The target was the reactive intermediate/imine deaminase from Actinomycetes.

Target sequence: MSISDGPLFPPAVRAGEFVYVSGQASVDETGAIVPGTFAEEMHRSIENVRRVLEAKGLTLSDVVKVNAYVHDPADLAEYNRLYPTYFPWPRPARTTITSCLTDAIKFELDVVAHPSRR

Starting antibody Fv, numbered sequentially along each chain: VH: EVQLVESGGGLVQPGGSLRLSCAASGFTFSRYHFSWVRQAPGKGPEWVANIYAGRGYKHYVDSVKGRFTISRDNAKNSLYLQMNSLRAEDTAVYYCARLSQTPLHWDYWGQGTLVTVSS VL: DIQMTQSPSSLSASVGDRVTVTCRASEFNGALTNWYQQKPGKAPKVLIYATSILQSGVPSRFSGSGSGTDFTLTISSLQPEDFATYYCQQVDQEIFTFGQGTKLEIK

Predicted complex (target, then binder):
């Protein structure tokens, strides 16, 4: 049961040159949960981050901090194996926390991004 | 439109050197990662090297380490491969390719430049 | 390093046929599989990435699936322009590995 009729938070907030992206999970364009394998949920969550960054003129290569949330610690090996295919280099600072999501979601992340110097 | 155009291939003797170039256009070059991927006649492709955006971290297939150097010049929208101590098994068409990270895959490729290493 | 083995090495099929190409990784690694199409004299072109995601501009008759060590590319209704060689590819620990290819010939 919703307490409010509007979103509680924006997809991202710009503060100075930094862009702070709210937690993104495996959801479709309507916000409905799309369950899948760990890999599928990780992909969709990161793709949702990419879309939020794109709206701010940024890409995944502009990410400087990743906060990752992995529901089942048994997925940590797969998470670490897939992670470099999304954040290969330059590697952002990273924090990973387990056992922190509902049973409906296998993976979520939030990021901080900063435009790269050219 | 995204374009990648390789040049600098040719015939070289074993032990020789070549420098390959790749000119890019149609996108912001400095924000993207790139690879060289080669393909020997009658064979499948083989990844050779990556260079990443930002600080330019580089990574190579074992068979070319110490002999090949990937580099980029963001001001010239250009990617390079310096190939030294060339061997017959380096004979291939060399492609430059743009490396996407959603996850890692090559979304655009050049037409390639032929390198032939023969006496 | 992971080896990728494709089956079949070659096949002939008619326009309208359903075609399936398989790719097997030598051991389980959790990695996703990409698929590339290469026509004679041309560079490879990505069709599918992340095992099942269709690249923009690629016809919907192409699809990918799989998990573990076994991955497939399916063409639901073969068209004359689909004559090509198809390669699977994975990234594992920043090493990029291609299968040996499947050559598709149109009868």
């Amino acid at each position: 049961m919703s307490i409010s009729d509007g979103p509680l938070f924006p997809p991202a907030v710009r503060a100075g040159e930094f862009v702070y992206v709210s937690g993104q999970a495996s959801v479709d364009e309507t916000g409905a949960i799309v369950p899948g394998t760990f890999a599928e949920e990780m992909h969709r969550s990161i793709e949702n981050v990419r879309r939020v960054l794109e709206a701010k003129g940024l890409t995944l290569s502009d990410v400087v901090k990743v906060n990752a949330y992995v529901h089942d610690p048994a997925d940590l090996a797969e998470y670490n194996r897939l992670y470099p295919t999304y954040f290969p280099w330059p590697r952002p600072a990273r924090t990973t926390i387990t056992s922190c999501l509902t049973d409906a979601i296998k993976f979520e992340l939030d990021v901080v991004a900063h435009p790269s110097r050219r | 439109e995204v374009q990648l155009v390789e040049s600098g291939g040719g015939l070289v003797q074993p032990g020789g050197s070549l420098r390959l170039s790749c000119a890019a256009s149609g996108f912001t070059f400095s924000r993207y990662h790139f690879s060289w991927v080669r393909q020997a006649p009658g064979k499948g492709p083989e990844w050779v090297a990556n260079i990443y955006a930002g600080r330019g971290y580089k990574h190579y297939v074992d068979s070319v380490k110490g002999r090949f150097t990937i580099s980029r010049d963001n001001a010239k929208n250009s990617l390079y491969l310096q190939m030294n101590s060339l061997r017959a098994e380096d004979t291939a068409v060399y492609y430059c390719a743009r490396l996407s990270q959603t996850p890692l895959h090559w979304d655009y490729w050049g037409q390639g430049t032929l390198v032939t290493v023969s006496s | 390093d992971i080896q990728m083995t494709q089956s079949p090495s070659s096949l002939s099929a008619s326009v309208g046929d359903r075609v399936t190409v398989t790719c097997r990784a030598s051991e389980f690694n959790g990695a996703l599989t990409n698929w590339y199409q290469q026509k004679p004299g041309k560079a490879p072109k990505v069709l599918i990435y992340a095992t099942s995601i269709l690249q923009s501009g690629v016809p919907s008759r192409f699809s990918g699936s799989g998990s573990g060590t076994d991955f497939t590319l399916t063409i639901s209704s073969l068209q004359p322009e689909d004559f090509a060689t198809y390669y699977c590819q994975q990234v594992d620990q920043e090493i990029f590995t291609f299968g040996q290819g499947t050559k598709l010939e149109i009868k």

All structures were computed, and the effect of each sequence change was inferred from those models rather than measured.

## Heavy-chain Ala53

Proline in place of heavy-chain Ala53, in CDR-H2, was predicted to destabilize the complex severely. The alanine had only grazed the target's Trp89 and Pro90, and the variant could not be docked with confidence. Proline restricts the backbone and removes an amide hydrogen, so it may have distorted a loop whose Tyr52 and Tyr57 lay against the target. The starting design remained the baseline.

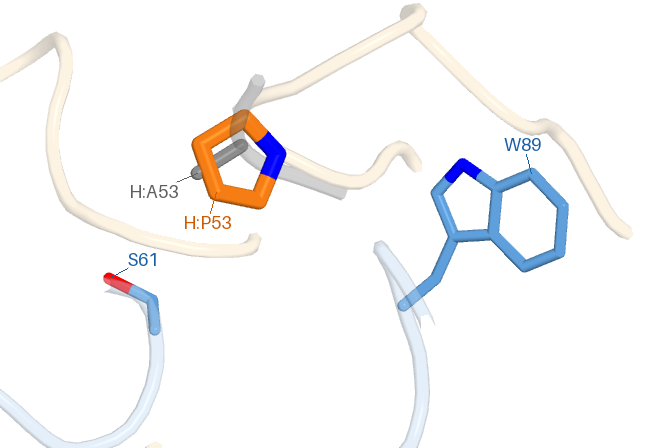
Proline in place of heavy-chain Ala53, laid onto the earlier pose near target Ser61 and Trp89, with the old side chain gray, the new one orange and target residues blue. Dashes in these pictures mark polar contacts in a single prediction; the discussion ignores those that don't recur across predictions.

## Heavy-chain Arg31

Histidine in place of heavy-chain Arg31, in CDR-H1, was predicted to strengthen binding. The arginine had formed a salt bridge with target Asp62 and a hydrogen bond to the Gly57 backbone, but it also pressed against the like charge of Arg118. Histidine gave up both bonds, packed against target Thr59 and Arg118, and hydrogen-bonded to the latter. Relief of repulsion by a mostly neutral side chain probably outweighed the lost salt bridge. This variant became the baseline.

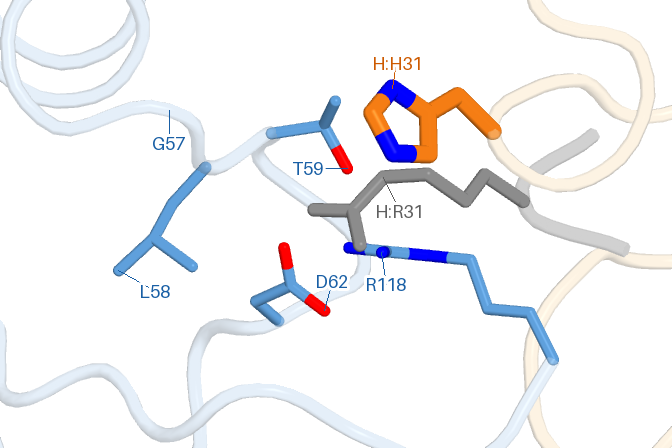
Histidine in place of heavy-chain Arg31, with target Gly57, Thr59, Asp62 and Arg118.

## Heavy-chain 30 and 52, light-chain 49

This variant had glycine in place of heavy-chain Ser30, lysine in place of heavy-chain Tyr52 and phenylalanine in place of light-chain Tyr49. Predicted binding was greatly impaired, and the baseline stood. Ser30 and Tyr49 had been marginal contacts, whereas Tyr52 had rested on target Pro88 and Trp89. A flexible, charged lysine is a poor substitute for a ring against other rings, but with no reliable model of the variant, that explanation remained tentative.

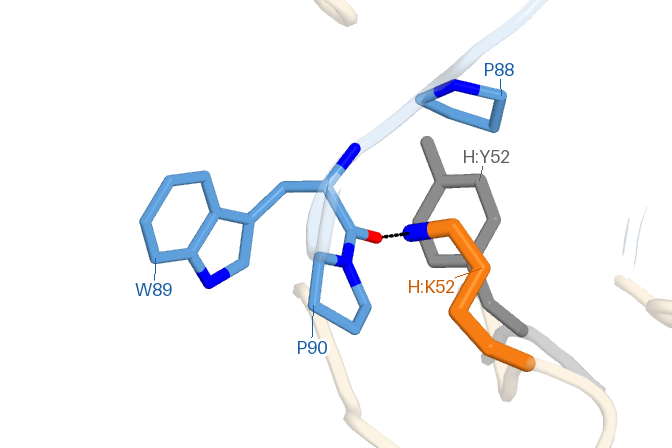
Lysine in place of heavy-chain Tyr52, with target Pro88, Trp89 and Pro90.

## Heavy-chain 30, 57 and 104

Threonine in place of Ser30, glutamate in place of Tyr57 and methionine in place of Leu104, all heavy-chain replacements, were together predicted to weaken binding. Threonine gained packing against target Arg118. Glutamate still touched target Trp89, though without an aromatic face, and methionine kept the backbone hydrogen bond and packing with target Thr85 but lost Pro88. Poorer nonpolar cover of the Pro88–Trp89 loop may have been the cost. None of these replacements was kept.

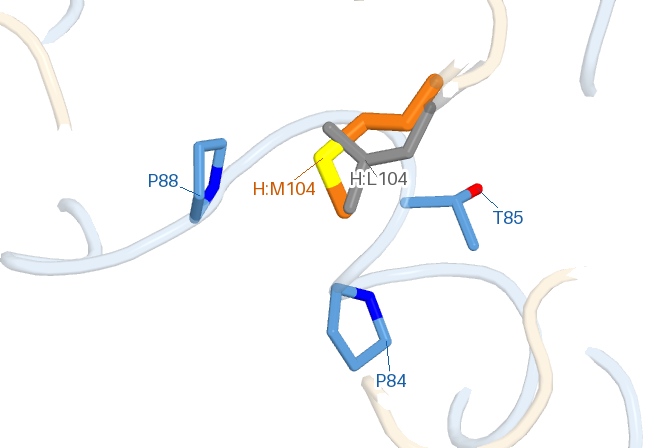
Methionine in place of heavy-chain Leu104, with target Pro84, Thr85 and Pro88.

## Light-chain Asn29

With glycine in place of light-chain Asn29, in CDR-L1, the complex was predicted to be more stable. Both residues hydrogen-bonded to target Arg81 through the backbone, so the asparagine side chain seemed dispensable. The contacts did not explain the gain, although glycine may have eased the loop's conformation. The glycine was carried forward.

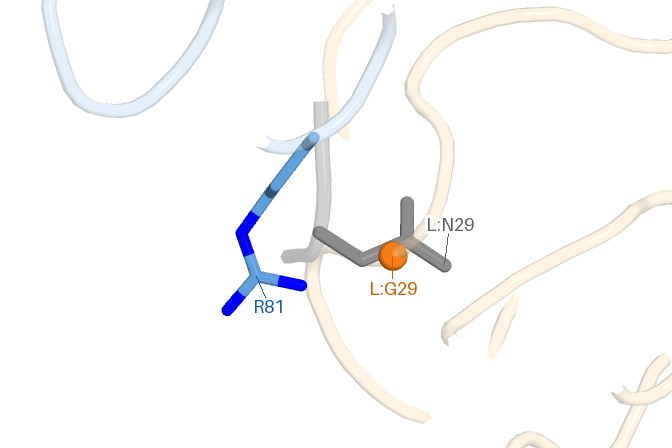
Glycine in place of light-chain Asn29, with target Arg81.

## Light-chain Ile53

Phenylalanine in place of light-chain Ile53, in CDR-L2, left predicted binding essentially unchanged. Each side chain packed against His43 on a target helix, and the larger ring found no additional partner. The baseline retained isoleucine.

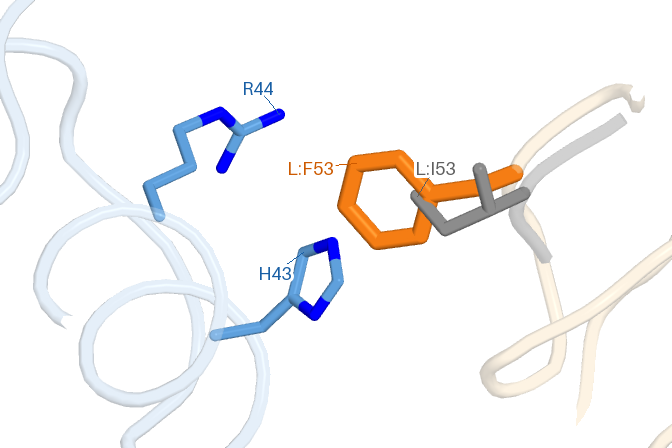
Phenylalanine in place of light-chain Ile53, with target His43 and Arg44.

## Light-chain Ala31

A large loss of predicted stability followed from aspartate in place of light-chain Ala31. The alanine, in CDR-L1, had lightly touched target Glu78 and Leu82. Aspartate brought a negative charge close to Glu78, and repulsion was the likely penalty: even a minor contact position can be sensitive to charge. Alanine was retained.

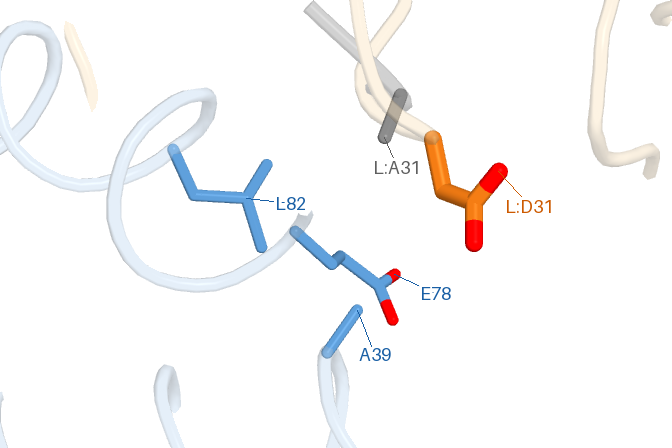
Aspartate in place of light-chain Ala31, with target Ala39, Glu78 and Leu82.

## Heavy-chain 30 and 104, light-chain 30

Aspartate in place of heavy-chain Ser30, phenylalanine in place of heavy-chain Leu104 and phenylalanine in place of light-chain Gly30 were predicted to weaken binding sharply. No dependable pose emerged. Of the original residues, only Leu104 had made steady contact, at target Thr85 and Pro88. Either new ring could have crowded the interface or reshaped its loop. The baseline was unchanged.

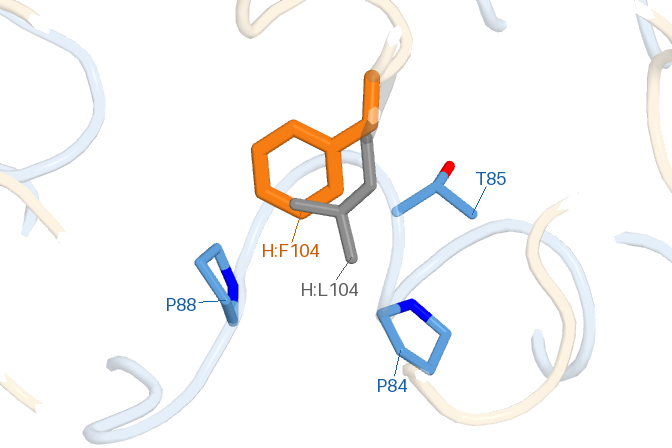
Phenylalanine in place of heavy-chain Leu104, with target Pro84, Thr85 and Pro88.

## Heavy-chain 103, light-chain 49 and 53

Glycine in place of heavy-chain Pro103, histidine in place of light-chain Tyr49 and phenylalanine in place of light-chain Ile53 were predicted to improve binding, and all entered the baseline. The proline, in CDR-H3, had packed against target Thr85 and Tyr86, whereas glycine only brushed Thr85. Framework position 49 stayed at the fringe of target His43, while Phe53 now covered both His43 and Arg44.

The pose also shifted. Heavy-chain Gln101 left target Leu60 and the Tyr86 backbone to pack against and hydrogen-bond with Arg50. Heavy-chain Arg55 reached target Pro90, and heavy-chain Tyr52 lost Trp89. Since phenylalanine alone had made little difference, the gain probably needed at least one of the other replacements, perhaps because a more flexible CDR-H3 let the antibody resettle.

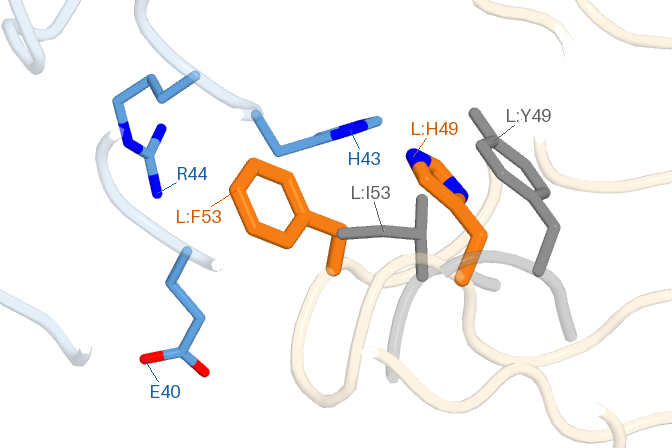
Phenylalanine in place of light-chain Ile53 and histidine in place of light-chain Tyr49, with target Glu40, His43 and Arg44.

## Light-chain 91, 92 and 94

In light-chain CDR-L3, leucine in place of Val91, glutamate in place of Asp92 and isoleucine in place of Glu94 were predicted to destabilize the complex greatly. Val91 had packed against target Thr85, Asp92 had paired with Arg81, and Glu94 had touched Pro84 and paired with Arg91. Longer side chains at 91 and 92 may have spoiled a close fit, but the variant had no credible pose in which to check this. It was set aside.

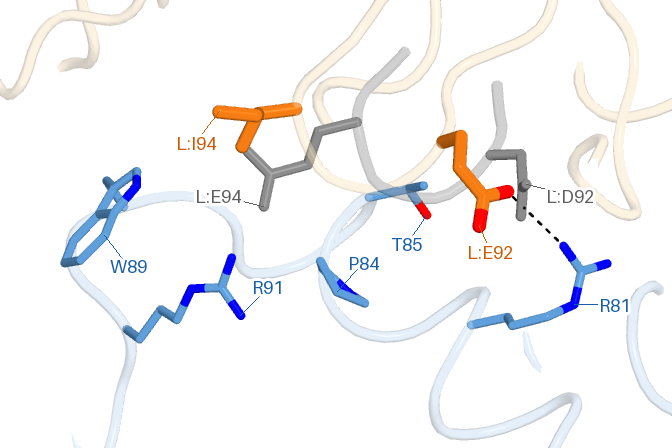
Isoleucine in place of light-chain Glu94 and glutamate in place of light-chain Asp92, with target Arg81, Pro84 and Arg91.

## Heavy-chain 104, light-chain 52 and 53

Predicted binding fell steeply with phenylalanine in place of heavy-chain Leu104, glutamate in place of light-chain Ser52 and leucine in place of light-chain Phe53. The baseline had set Leu104 against target Thr85 and Tyr86, and Phe53 against His43 and Arg44. Ser52 had hydrogen-bonded to target Glu40, so glutamate there risked repulsion. The variant could not be placed reliably, leaving the cause uncertain, and it was not kept.

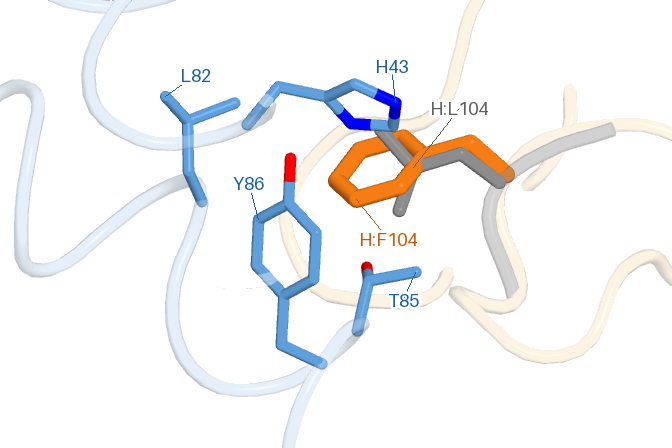
Phenylalanine in place of heavy-chain Leu104, with target His43, Leu82, Thr85 and Tyr86.

## Heavy-chain 34 and 102, light-chain 94

Methionine in place of heavy-chain Phe34, valine in place of heavy-chain Thr102 and leucine in place of light-chain Glu94 were predicted to stabilize the complex. Position 34 made no steady target contact before or after. Valine, shaped like threonine but lacking its hydroxyl, kept target Glu47 and Tyr86 and exchanged His43 for Arg50 and Leu60. Leucine surrendered the salt bridge with target Arg91, kept Pro84 and added Pro88. Better nonpolar packing at both sites was a plausible reason, though no replacement was tested alone. This became the baseline.

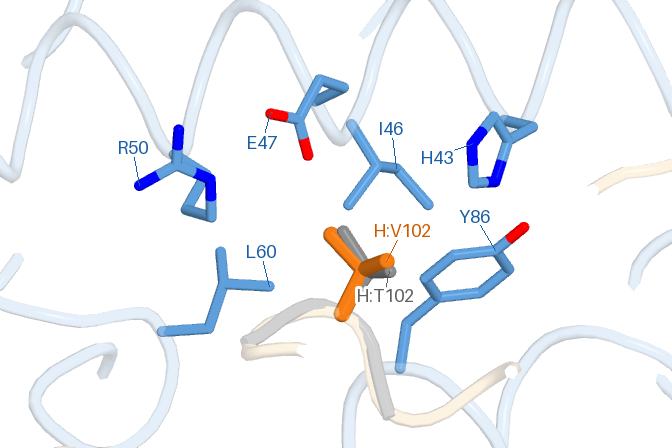
Valine in place of heavy-chain Thr102, with target Glu47, Arg50, Leu60 and Tyr86.

## Heavy-chain 53 and 103, light-chain 94

Histidine in place of heavy-chain Ala53, arginine in place of heavy-chain Gly103 and valine in place of light-chain Leu94 were predicted to impair binding severely. Both enlarged side chains hydrogen-bonded to target Ser61, and the arginine also engaged Thr85, Tyr86 and Pro88. However, the shorter valine lost target Pro84 and Pro88, heavy-chain Val102 lost Glu47 and Arg50, and light-chain Val91 lost Thr85. The new polar contacts apparently did not repay the disrupted packing, and the baseline held.

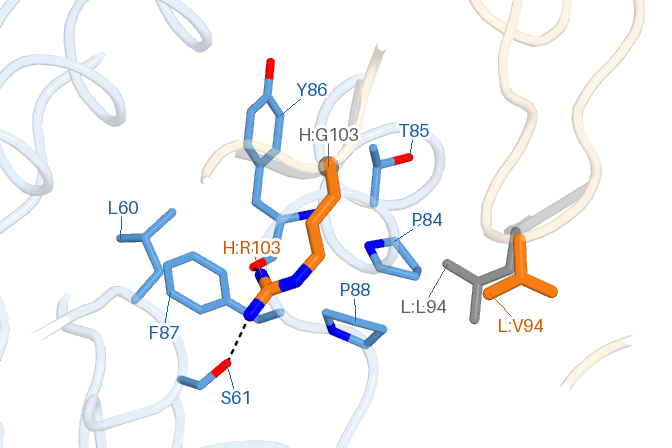
Arginine in place of heavy-chain Gly103 and valine in place of light-chain Leu94, with target Ser61, Pro84, Thr85, Tyr86 and Pro88.

## Heavy-chain 57, light-chain 50 and 53

Lysine in place of heavy-chain Tyr57, valine in place of light-chain Ala50 and glutamate in place of light-chain Phe53 were predicted to weaken binding. Lysine still touched target Trp89, and valine still touched His43. Glutamate formed a salt bridge with target Arg44 but lacked the ring's packing across Glu40, His43 and Arg44, and light-chain Ser52 lost its hydrogen bond to Glu40. An exposed ion pair may have been worth less than the aromatic surfaces removed. The variant was dropped.

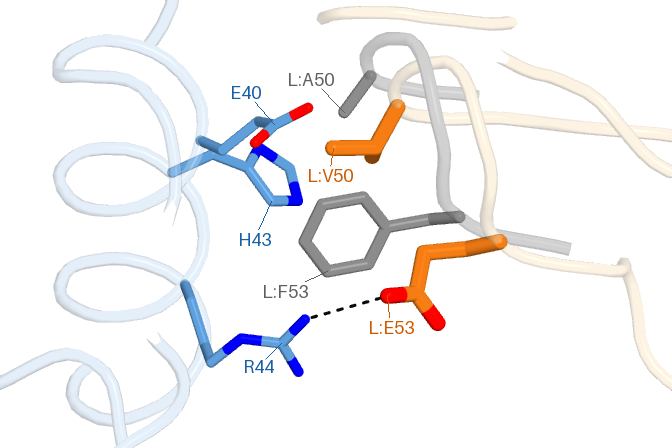
Glutamate in place of light-chain Phe53 and valine in place of light-chain Ala50, with target Glu40, His43 and Arg44.

## Heavy-chain Gly54

Glutamate in place of heavy-chain Gly54, in CDR-H2, had no appreciable effect on predicted binding. Glycine had skimmed target Ser61 and Arg117. Glutamate packed against Pro90 but approached the like charge of Asp62, and these effects may have cancelled. Glycine was retained.

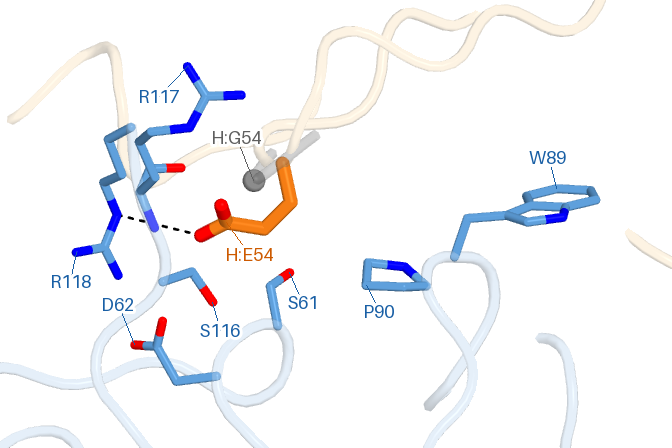
Glutamate in place of heavy-chain Gly54, with target Ser61, Asp62, Pro90 and Arg117.

## The resulting design

The best design carried heavy-chain His31, Met34, Val102 and Gly103, with light-chain Gly29, His49, Phe53 and Leu94. It was predicted to bind far more strongly than the starting antibody, through a confidently modelled interface.

Final sequence: VH: EVQLVESGGGLVQPGGSLRLSCAASGFTFSHYHMSWVRQAPGKGPEWVANIYAGRGYKHYVDSVKGRFTISRDNAKNSLYLQMNSLRAEDTAVYYCARLSQVGLHWDYWGQGTLVTVSS VL: DIQMTQSPSSLSASVGDRVTVTCRASEFGGALTNWYQQKPGKAPKVLIHATSFLQSGVPSRFSGSGSGTDFTLTISSLQPEDFATYYCQQVDQLIFTFGQGTKLEIK

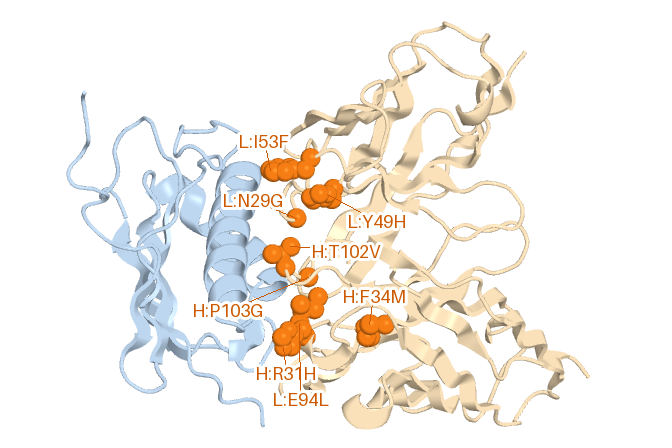
The final complex, with the target pale blue, the antibody pale orange and side chains that differ from the start as orange spheres.

The predictions favored nonpolar cover for the target's stretch from Pro84 to Pro90, supplied by heavy-chain Tyr52, Tyr57 and Leu104 and light-chain Val91 and Leu94. Along the helix bearing target His43 and Arg50, they favored valine at heavy-chain 102, beside a flexible Gly103, and a hydrophobic residue at light-chain 53, although several of these preferences rested on combined replacements. In the favored model, polar anchors came from heavy-chain Gln101 at target Arg50, light-chain Ser52 at Glu40, and light-chain Glu27 and Asp92 at Arg81.

The predictions also favored a mostly neutral residue at heavy-chain 31, near target Arg118, and glycine at light-chain 29. They argued against an acid near target Glu78 and proline at heavy-chain 53 and, less certainly, against replacing Leu104 or trading the interface's aromatic rings for charged side chains.